# Editing a minibinder against Ala-tRNA(Pro) hydrolase

The target is Ala-tRNA(Pro) hydrolase from Novosphingobium.

Target sequence: MNSEQALLADLDSAGVVFAVHEHIAVATVEDSAEVTGHIPGYHTKNLFLKDKAGRYWLVTMPGEERADLRFIASRLGAGRFSFGKPEAMKELLGVTPGAVTPLAAFNDRAGKVTVVLDAAFAPDGTINVHPLRNTATLSLRTTDLVAALERWGHAPLVLSLQPED

Starting binder sequence: METNKAYFKKTGKREFLIIQFDYFPVKYRSVPGGSIIVPVKNKKDFYKTAKIYQKKYDFKIIN

The two are predicted to dock like this:
Amino acid sequence: MNSEQALLADLDSAGVVFAVHEHIAVATVEDSAEVTGHIPGYHTKNLFLKDKAGRYWLVTMPGEERADLRFIASRLGAGRFSFGKPEAMKELLGVTPGAVTPLAAFNDRAGKVTVVLDAAFAPDGTINVHPLRNTATLSLRTTDLVAALERWGHAPLVLSLQPED
Amino acid sequence: METNKAYFKKTGKREFLIIQFDYFPVKYRSVPGGSIIVPVKNKKDFYKTAKIYQKKYDFKIIN
């Protein structure tokens, strides 16, 4: 059973209701809007980051918002961020660039990655995230995503990642 | 939503066949309304492509 099959089986066994949308690969937010724009719910961007202390972070925020890494680091009490390298991404999360997703925490069995979700995602809303590949999108309730992360030992930090005016 | 449906959609400069399912037809439990999104060249290609997919999936083509 591959990693995606195991992930989906875990969600199903927990009674999570989800939909799978199959599509061509999406590499950017702009590609995603063209290809997956018919899918209702929150569209996301997902950042795999490393701080100056060498800690890894997996940050999910609304796809339409610009990521201000200095602001986000400040909110998290983290040193300056850089993007985690593809090798670490594959080792820790089992994904390649373009397929980063909060669901990849399923693969982080040693608990080396801290998961962060933007507070903009309402708990009763629907959130759209990749199921470990960028050729599909999984739709599920935000509250079900949080509960899954908690079950996997990755209770997310939930806070606003956007500066106020 | 008794029947799976396929429709043509233009988004920006891209054109798509969208197949909308009432439920995802695999062993996993799913919400009503998974989908398959296939790029097409034009509306003629949409109909040709949809007929190919009808060999594998049960759906109606709609406007």

Every structure and binding effect described here is a computational prediction, not a measurement.

## Trial 1

Does changing the binder's Lys13 to Arg, Phe16 to Tyr and Tyr28 to Val leave its affinity intact?

Result: No, predicted affinity drops, and the starting design remains the current lead. Binder Phe16 rests against the target helix at Glu34 and Val35, while Lys13 only grazes that glutamate. Binder Tyr28 lies against target Leu8 and Ala9 and hydrogen-bonds to the backbone of Gln5. Valine's shorter reach may cost those contacts, but the variant cannot be placed reliably.

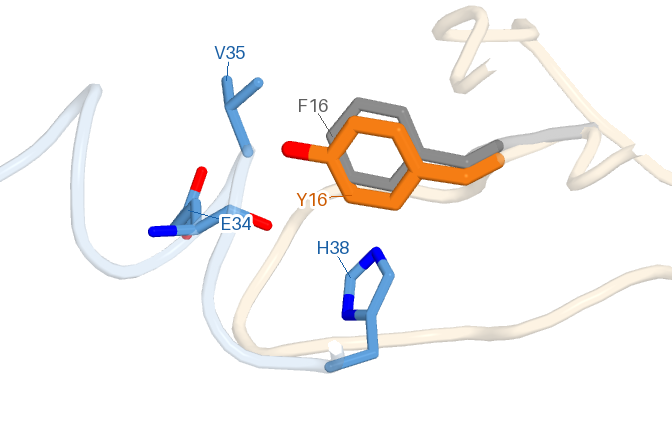
Binder Phe16 to Tyr, with the old side chain gray, the new one orange, and target Glu34, Val35 and His38 blue. These views use one predicted model apiece and draw its polar contacts as dashes; some don't hold up in repeat predictions, and the text doesn't count them.

## Trial 2

Is binding diminished in the variant with Phe24 to Ile, Ile36 to Lys and Ile37 to His?

Result: Yes, predicted binding is greatly diminished. Binder Ile37 pairs its backbone with target Glu22 and nestles against His23 and His38. Binder Phe24 covers target Val20, while binder Ile36 has little contact. A polar histidine may suit position 37 poorly, although the new arrangement is uncertain.

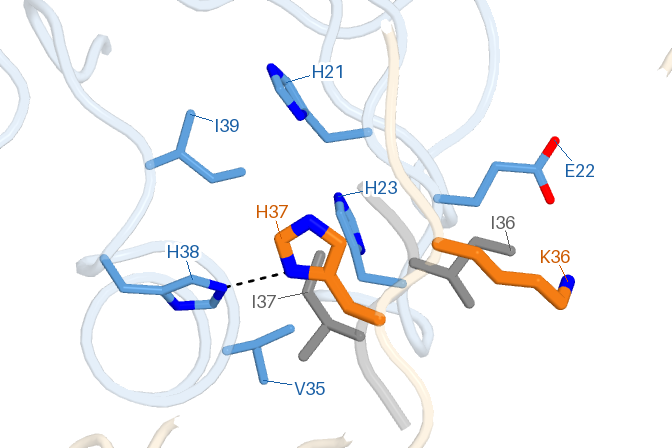
Binder Ile37 to His and Ile36 to Lys, near target Glu22, His23 and His38.

## Trial 3

Can the variant with Phe16 to Val, Tyr28 to Leu and Gly34 to Ile out-bind the current lead?

Result: No, it is predicted to fall far short. The binder loses two aromatic rings and gains a branched side chain where Gly34 skims target Ala19, Val20 and His21. Lost packing and crowding are both plausible, and there is no dependable model to separate them.

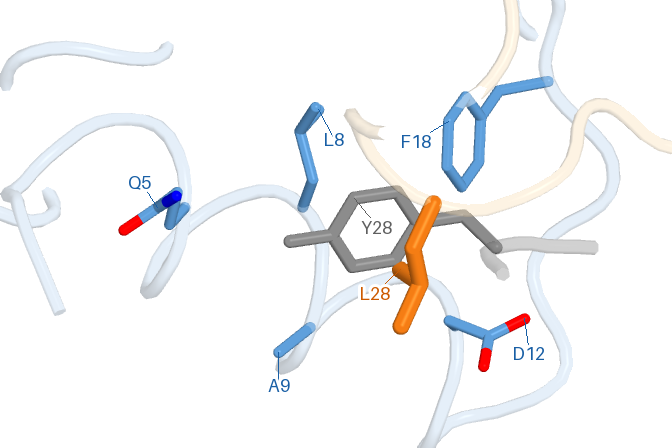
Binder Tyr28 to Leu, near target Gln5, Leu8 and Ala9.

## Trial 4

Does Pro39 to Val bring about stronger binding than that of the current lead?

Result: No, modelled binding weakens. Binder Pro39 leans on target Ile24. Valine is also small and nonpolar, and its placement is unresolved, so the contacts do not explain the loss.

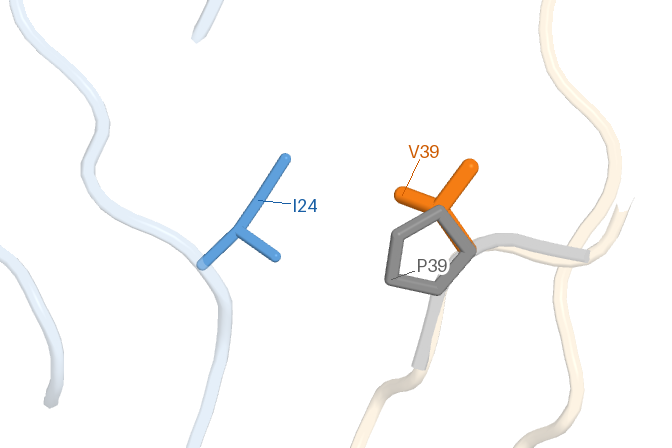
Binder Pro39 to Val, beside target Ile24.

## Trial 5

Could you tell me whether Phe24 to Lys, Tyr28 to Phe and Ser35 to Glu improve this binder's affinity?

Result: No, computed affinity drops sharply. Binder Ser35 pairs with the target's strand through backbone hydrogen bonds to Val20 and Glu22, and also bonds to target His21 and His38. Glutamate may be too long for this spot, and lysine puts a charge where binder Phe24 offers a nonpolar ring. Both explanations are tentative, since no convincing complex emerges.

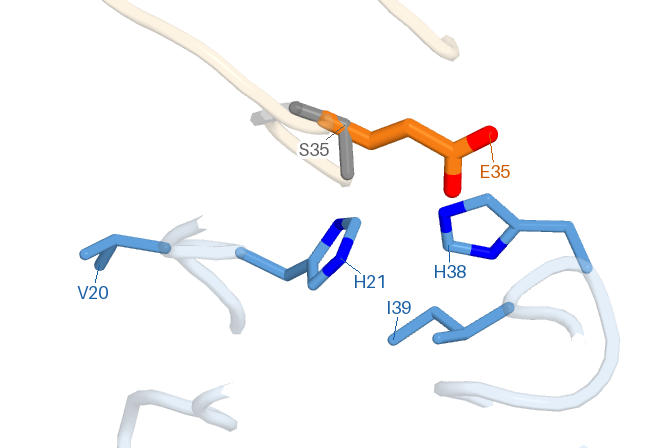
Binder Ser35 to Glu, overlaid on the current lead's pose, near target His21 and His38.

## Trial 6

Do Tyr28 to Arg, Ser35 to Pro and Ile36 to Tyr leave the binder's affinity intact?

Result: No, predicted affinity falls steeply. Proline lacks the backbone amide hydrogen that strand pairing uses, so it probably disrupts the pairing of binder position 35 with target Val20 and Glu22. The variant's position is unclear, and the other edits may contribute.

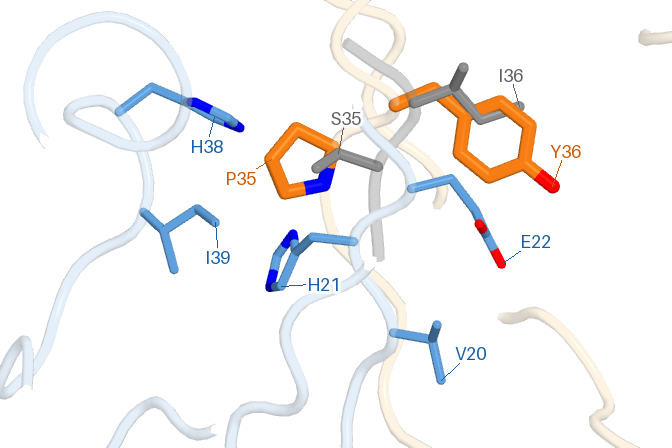
Binder Ser35 to Pro and Ile36 to Tyr, overlaid on the current lead's pose, near target Val20, His21 and Glu22.

## Trial 7

Is binding diminished in the variant with Phe16 to Ile, Arg29 to Ala and Ser30 to Lys?

Result: Yes, it is predicted to be diminished. Binder Arg29 makes a salt bridge and a backbone hydrogen bond with target Asp12, whereas neither new residue at 29 or 30 keeps a lasting contact. Binder Ile16 only brushes target Val35 and His38. Binder Arg14 gains salt bridges to target Asp31 and Glu34 and packing against Val35, apparently too little to offset the losses.

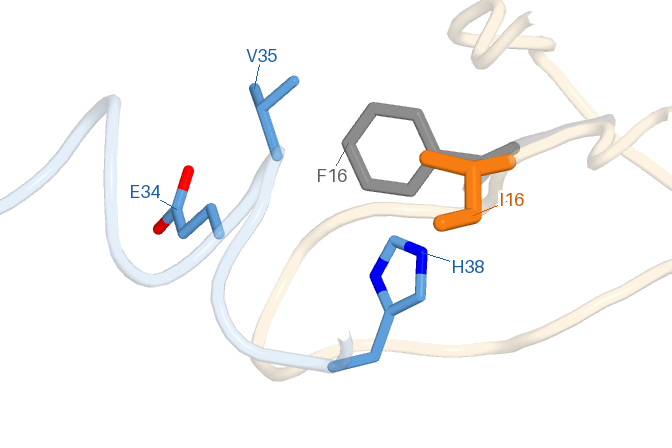
Binder Phe16 to Ile, near target Glu34, Val35 and His38.

## Trial 8

Can the Arg29 to Asp variant out-bind the current lead?

Result: No, its computed binding falls far short. This single edit replaces the positive partner of target Asp12 with another carboxylate. Repulsion in place of a salt bridge is the likely cause, though no trustworthy structure shows it.

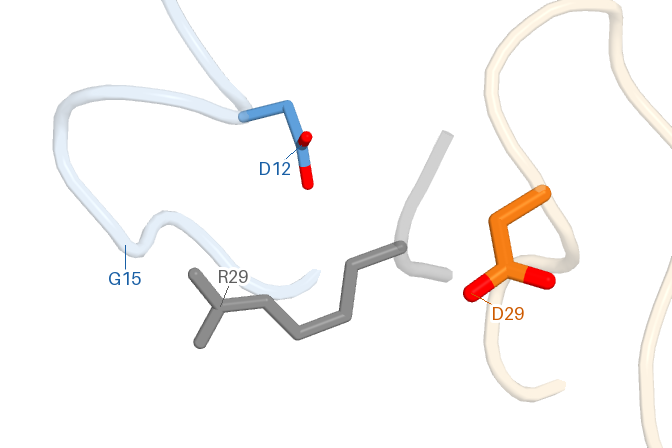
Binder Arg29 to Asp, overlaid on the current lead's pose, near target Asp12 and Gly15.

## Trial 9

Do Thr11 to Lys, Ile18 to Thr and Arg29 to Lys bring about stronger binding than the current lead's?

Result: No, predicted binding weakens. Binder Thr11 sits against target Glu34, and binder Ile18 against target His38. Threonine offers less nonpolar surface at 18, while lysine at 29 keeps the charge but lacks arginine's flat, hydrogen-bonding tip. With the variant's fit uncertain, no one edit can be blamed.

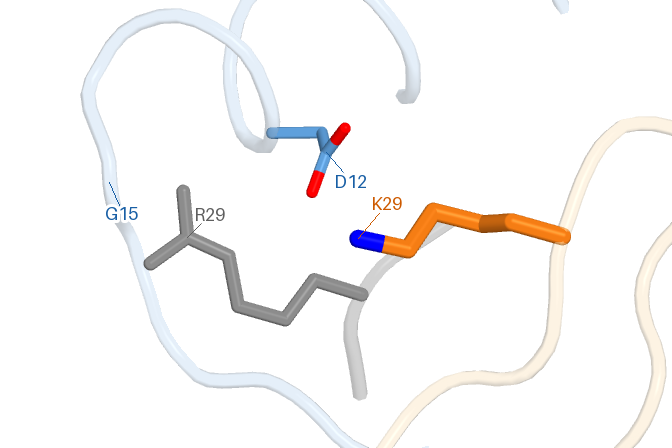
Binder Arg29 to Lys, overlaid on the current lead's pose, near target Asp12 and Gly15.

## Trial 10

Could you say whether Thr11 to Ser, Phe16 to Leu and Pro39 to Val improve the binder's affinity?

Result: Yes, predicted affinity improves, and all three edits enter the current lead. Binder Ser11 hydrogen-bonds to the backbone of target Glu34, where threonine only packs. Binder Leu16 meets the helix more lightly than phenylalanine, and binder Val39 keeps the contact with target Ile24. Elsewhere, binder Ile37 reaches target Ile39, and binder Arg14 forms salt bridges with target Asp31 and Glu34.

Those bridges also appear in trial 7, so a smaller residue at 16 may make room for them without guaranteeing a gain. Since Pro39 to Val does worse alone, the benefit probably comes from the other edits or the combination.

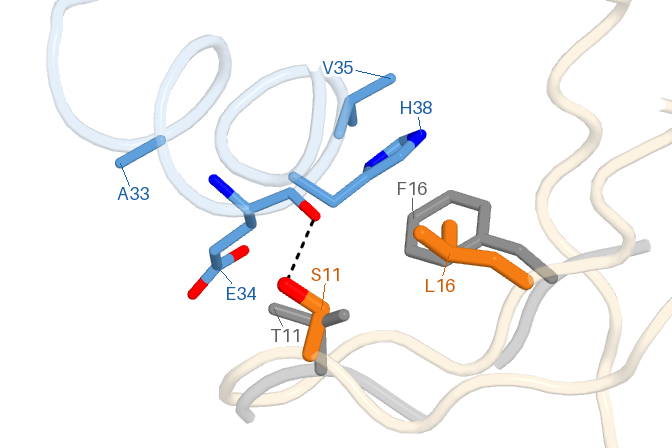
Binder Phe16 to Leu and Thr11 to Ser, near target Glu34, Val35 and His38.

## Trial 11

Does Lys9 to Leu leave the binder's affinity intact?

Result: No, modelled affinity actually increases, and the edit joins the current lead. Both side chains lie against target His38, but leucine offers the ring a nonpolar surface without a charge that needs water around it. Binder Leu16 also settles onto target Val35, suggesting a snugger hydrophobic patch.

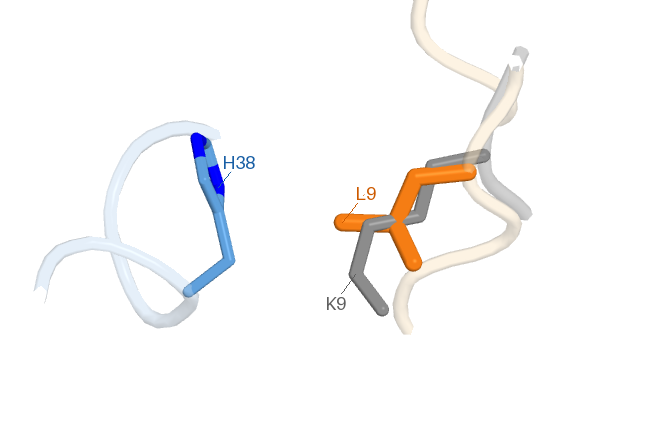
Binder Lys9 to Leu, beside target His38.

## Trial 12

Is binding diminished in the variant with Ser11 to Asp, Ser35 to Glu and Gln54 to Met?

Result: Yes, predicted binding is severely diminished. Aspartate at binder position 11 would bring a negative charge beside target Glu34, and glutamate at 35 may crowd the paired strands. Binder Gln54, in a helix, has no persistent target contact to lose. The modelled complex is too doubtful to confirm either idea.

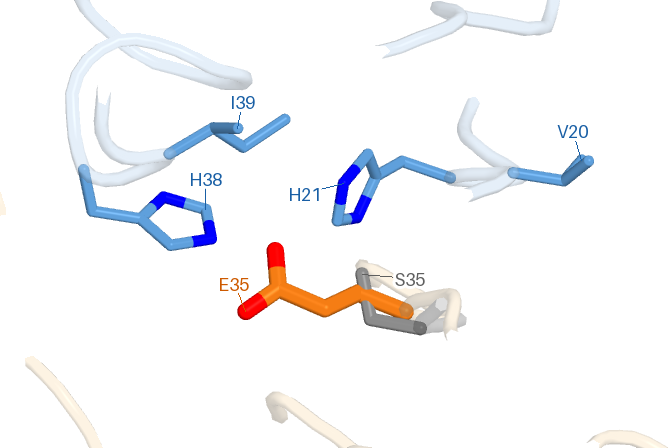
Binder Ser35 to Glu, overlaid on the current lead's pose, near target Val20, His21 and His38.

## Trial 13

Can the variant with Lys13 to Thr, Val31 to Tyr and Ile37 to Arg out-bind the current lead?

Result: No, it is expected to fall far short. Binder Ile37 fits among target His23, His38 and Ile39, where a long, charged arginine may be hard to house. Tyrosine could also overfill the space where binder Val31 meets target Phe18, while binder Lys13 is peripheral. How the variant would sit remains unknown.

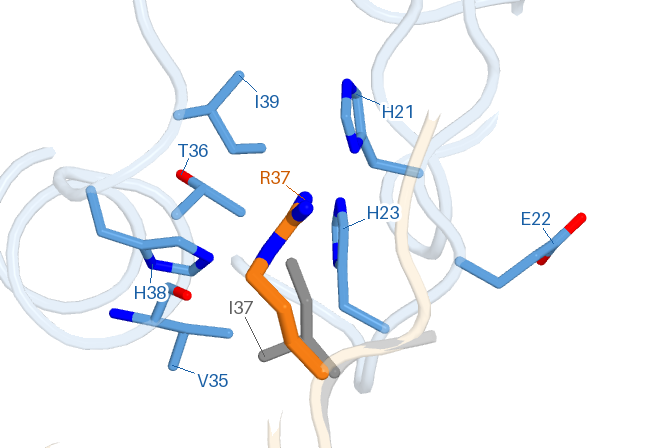
Binder Ile37 to Arg, overlaid on the current lead's pose, near target His23, His38 and Ile39.

## Trial 14

Do Ser11 to Arg, Phe24 to Ile and Ser35 to Trp bring about stronger binding than the current lead's?

Result: No, computed binding weakens greatly. Two small, hydrogen-bonding serines give way to bulky residues, and the binder loses the ring lying over target Val20 and Glu22. Crowding seems likely, although the new contacts cannot be read with confidence.

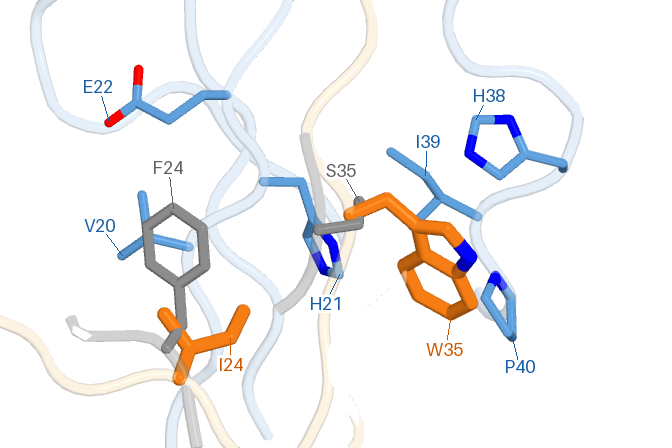
Binder Ser35 to Trp and Phe24 to Ile, near target Val20, His21, Glu22 and His38.

## Trial 15

Would you tell me whether Pro32 to Met, Ser35 to Val and Ile36 to Asn improve the binder's affinity?

Result: No, predicted affinity drops heavily. Valine is compact, but it is branched and lacks the hydroxyl that binder Ser35 offers target His21. The contact between binder Pro32 and target Val17 may suffer too, and asparagine favors strands less than isoleucine does. No clear binding geometry is available to distinguish these causes.

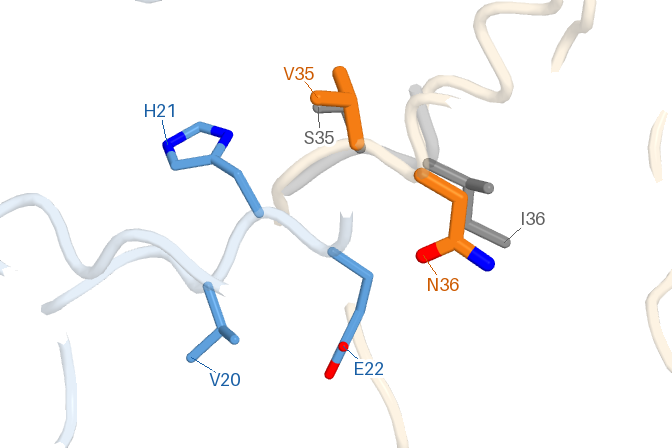
Binder Ser35 to Val and Ile36 to Asn, near target Val20, His21 and Glu22.

## Trial 16

Do Glu2 to Lys, Lys27 to Pro and Arg29 to His leave the binder's affinity intact?

Result: No, predicted affinity actually increases, and the current lead takes all three edits. Binder His29 stays against target Asp12, with a hydrogen bond replacing the salt bridge, so that bridge appears dispensable. Binder Lys2 and Pro27 make no lasting target contact, though proline might stiffen its loop. The gain cannot be assigned to any one edit.

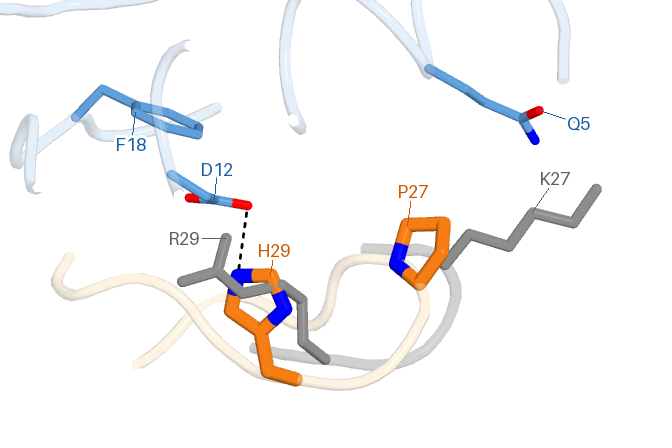
Binder Arg29 to His and Lys27 to Pro, near target Gln5, Asp12 and Phe18.

## Trial 17

Is binding diminished in the Ser35 to Met variant?

Result: Yes, modelled binding is greatly diminished, and the current lead stands. Here binder position 35 changes alone. Methionine cannot reproduce serine's hydrogen bond to target His21, and its length may pry the binder's strand away from target Val20 and Glu22. The variant's placement is unreliable, but a need for a small polar residue fits every substitution tried here.

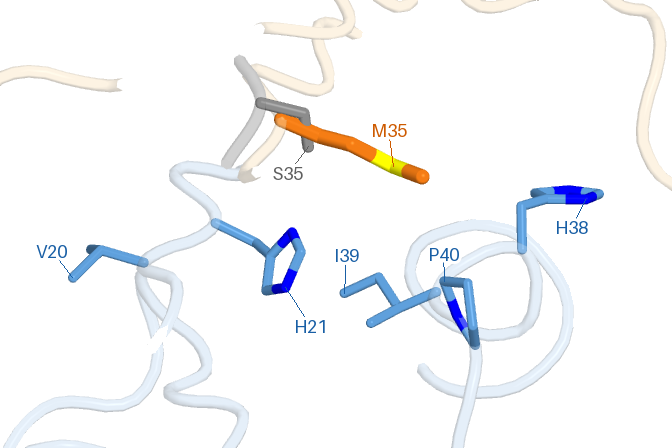
Binder Ser35 to Met, near target Val20, His21 and His38.

## What this target wants from a binder

The best design is the one from trial 16, predicted to bind far better than the start. It carries Glu2 to Lys, Lys9 to Leu, Thr11 to Ser, Phe16 to Leu, Lys27 to Pro, Arg29 to His and Pro39 to Val.

Final binder sequence: MKTNKAYFLKSGKRELLIIQFDYFPVPYHSVPGGSIIVVVKNKKDFYKTAKIYQKKYDFKIIN

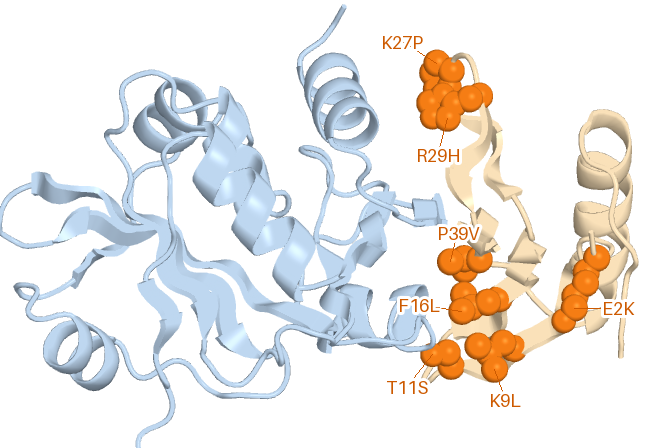
The final complex, with the target pale blue, the binder pale orange, and side chains that differ from the start as orange spheres.

The predictions favor a binder strand whose Gly33, Ser35 and Ile37 pair with the target backbone at Val20 and Glu22. Serine at 35 is the clearest preference, since every variant replacing it fares far worse. Nonpolar side chains surround this pairing: binder Ile37 against target His23, His38 and Ile39, binder Phe24 against target Val20, binder Val31 against target Phe18, and binder Val39 against target Ile24.

Along the target helix and the loop after it, they favor aliphatic residues at binder positions 9, 16 and 18 to cover target Val35 and His38. A small hydrogen-bond donor at binder position 11 suits the backbone of target Glu34, and binder Arg14 complements the charges of target Asp31 and Glu34. Opposite target Asp12, they favor a donor such as histidine or arginine at binder position 29.

The predictions argue most directly against an acid at binder position 29 and a long side chain at 35. Less certainly, because those edits come in groups, they also disfavor proline at 35, polar or charged residues at 37, charged residues at 11 and losing the ring at 24.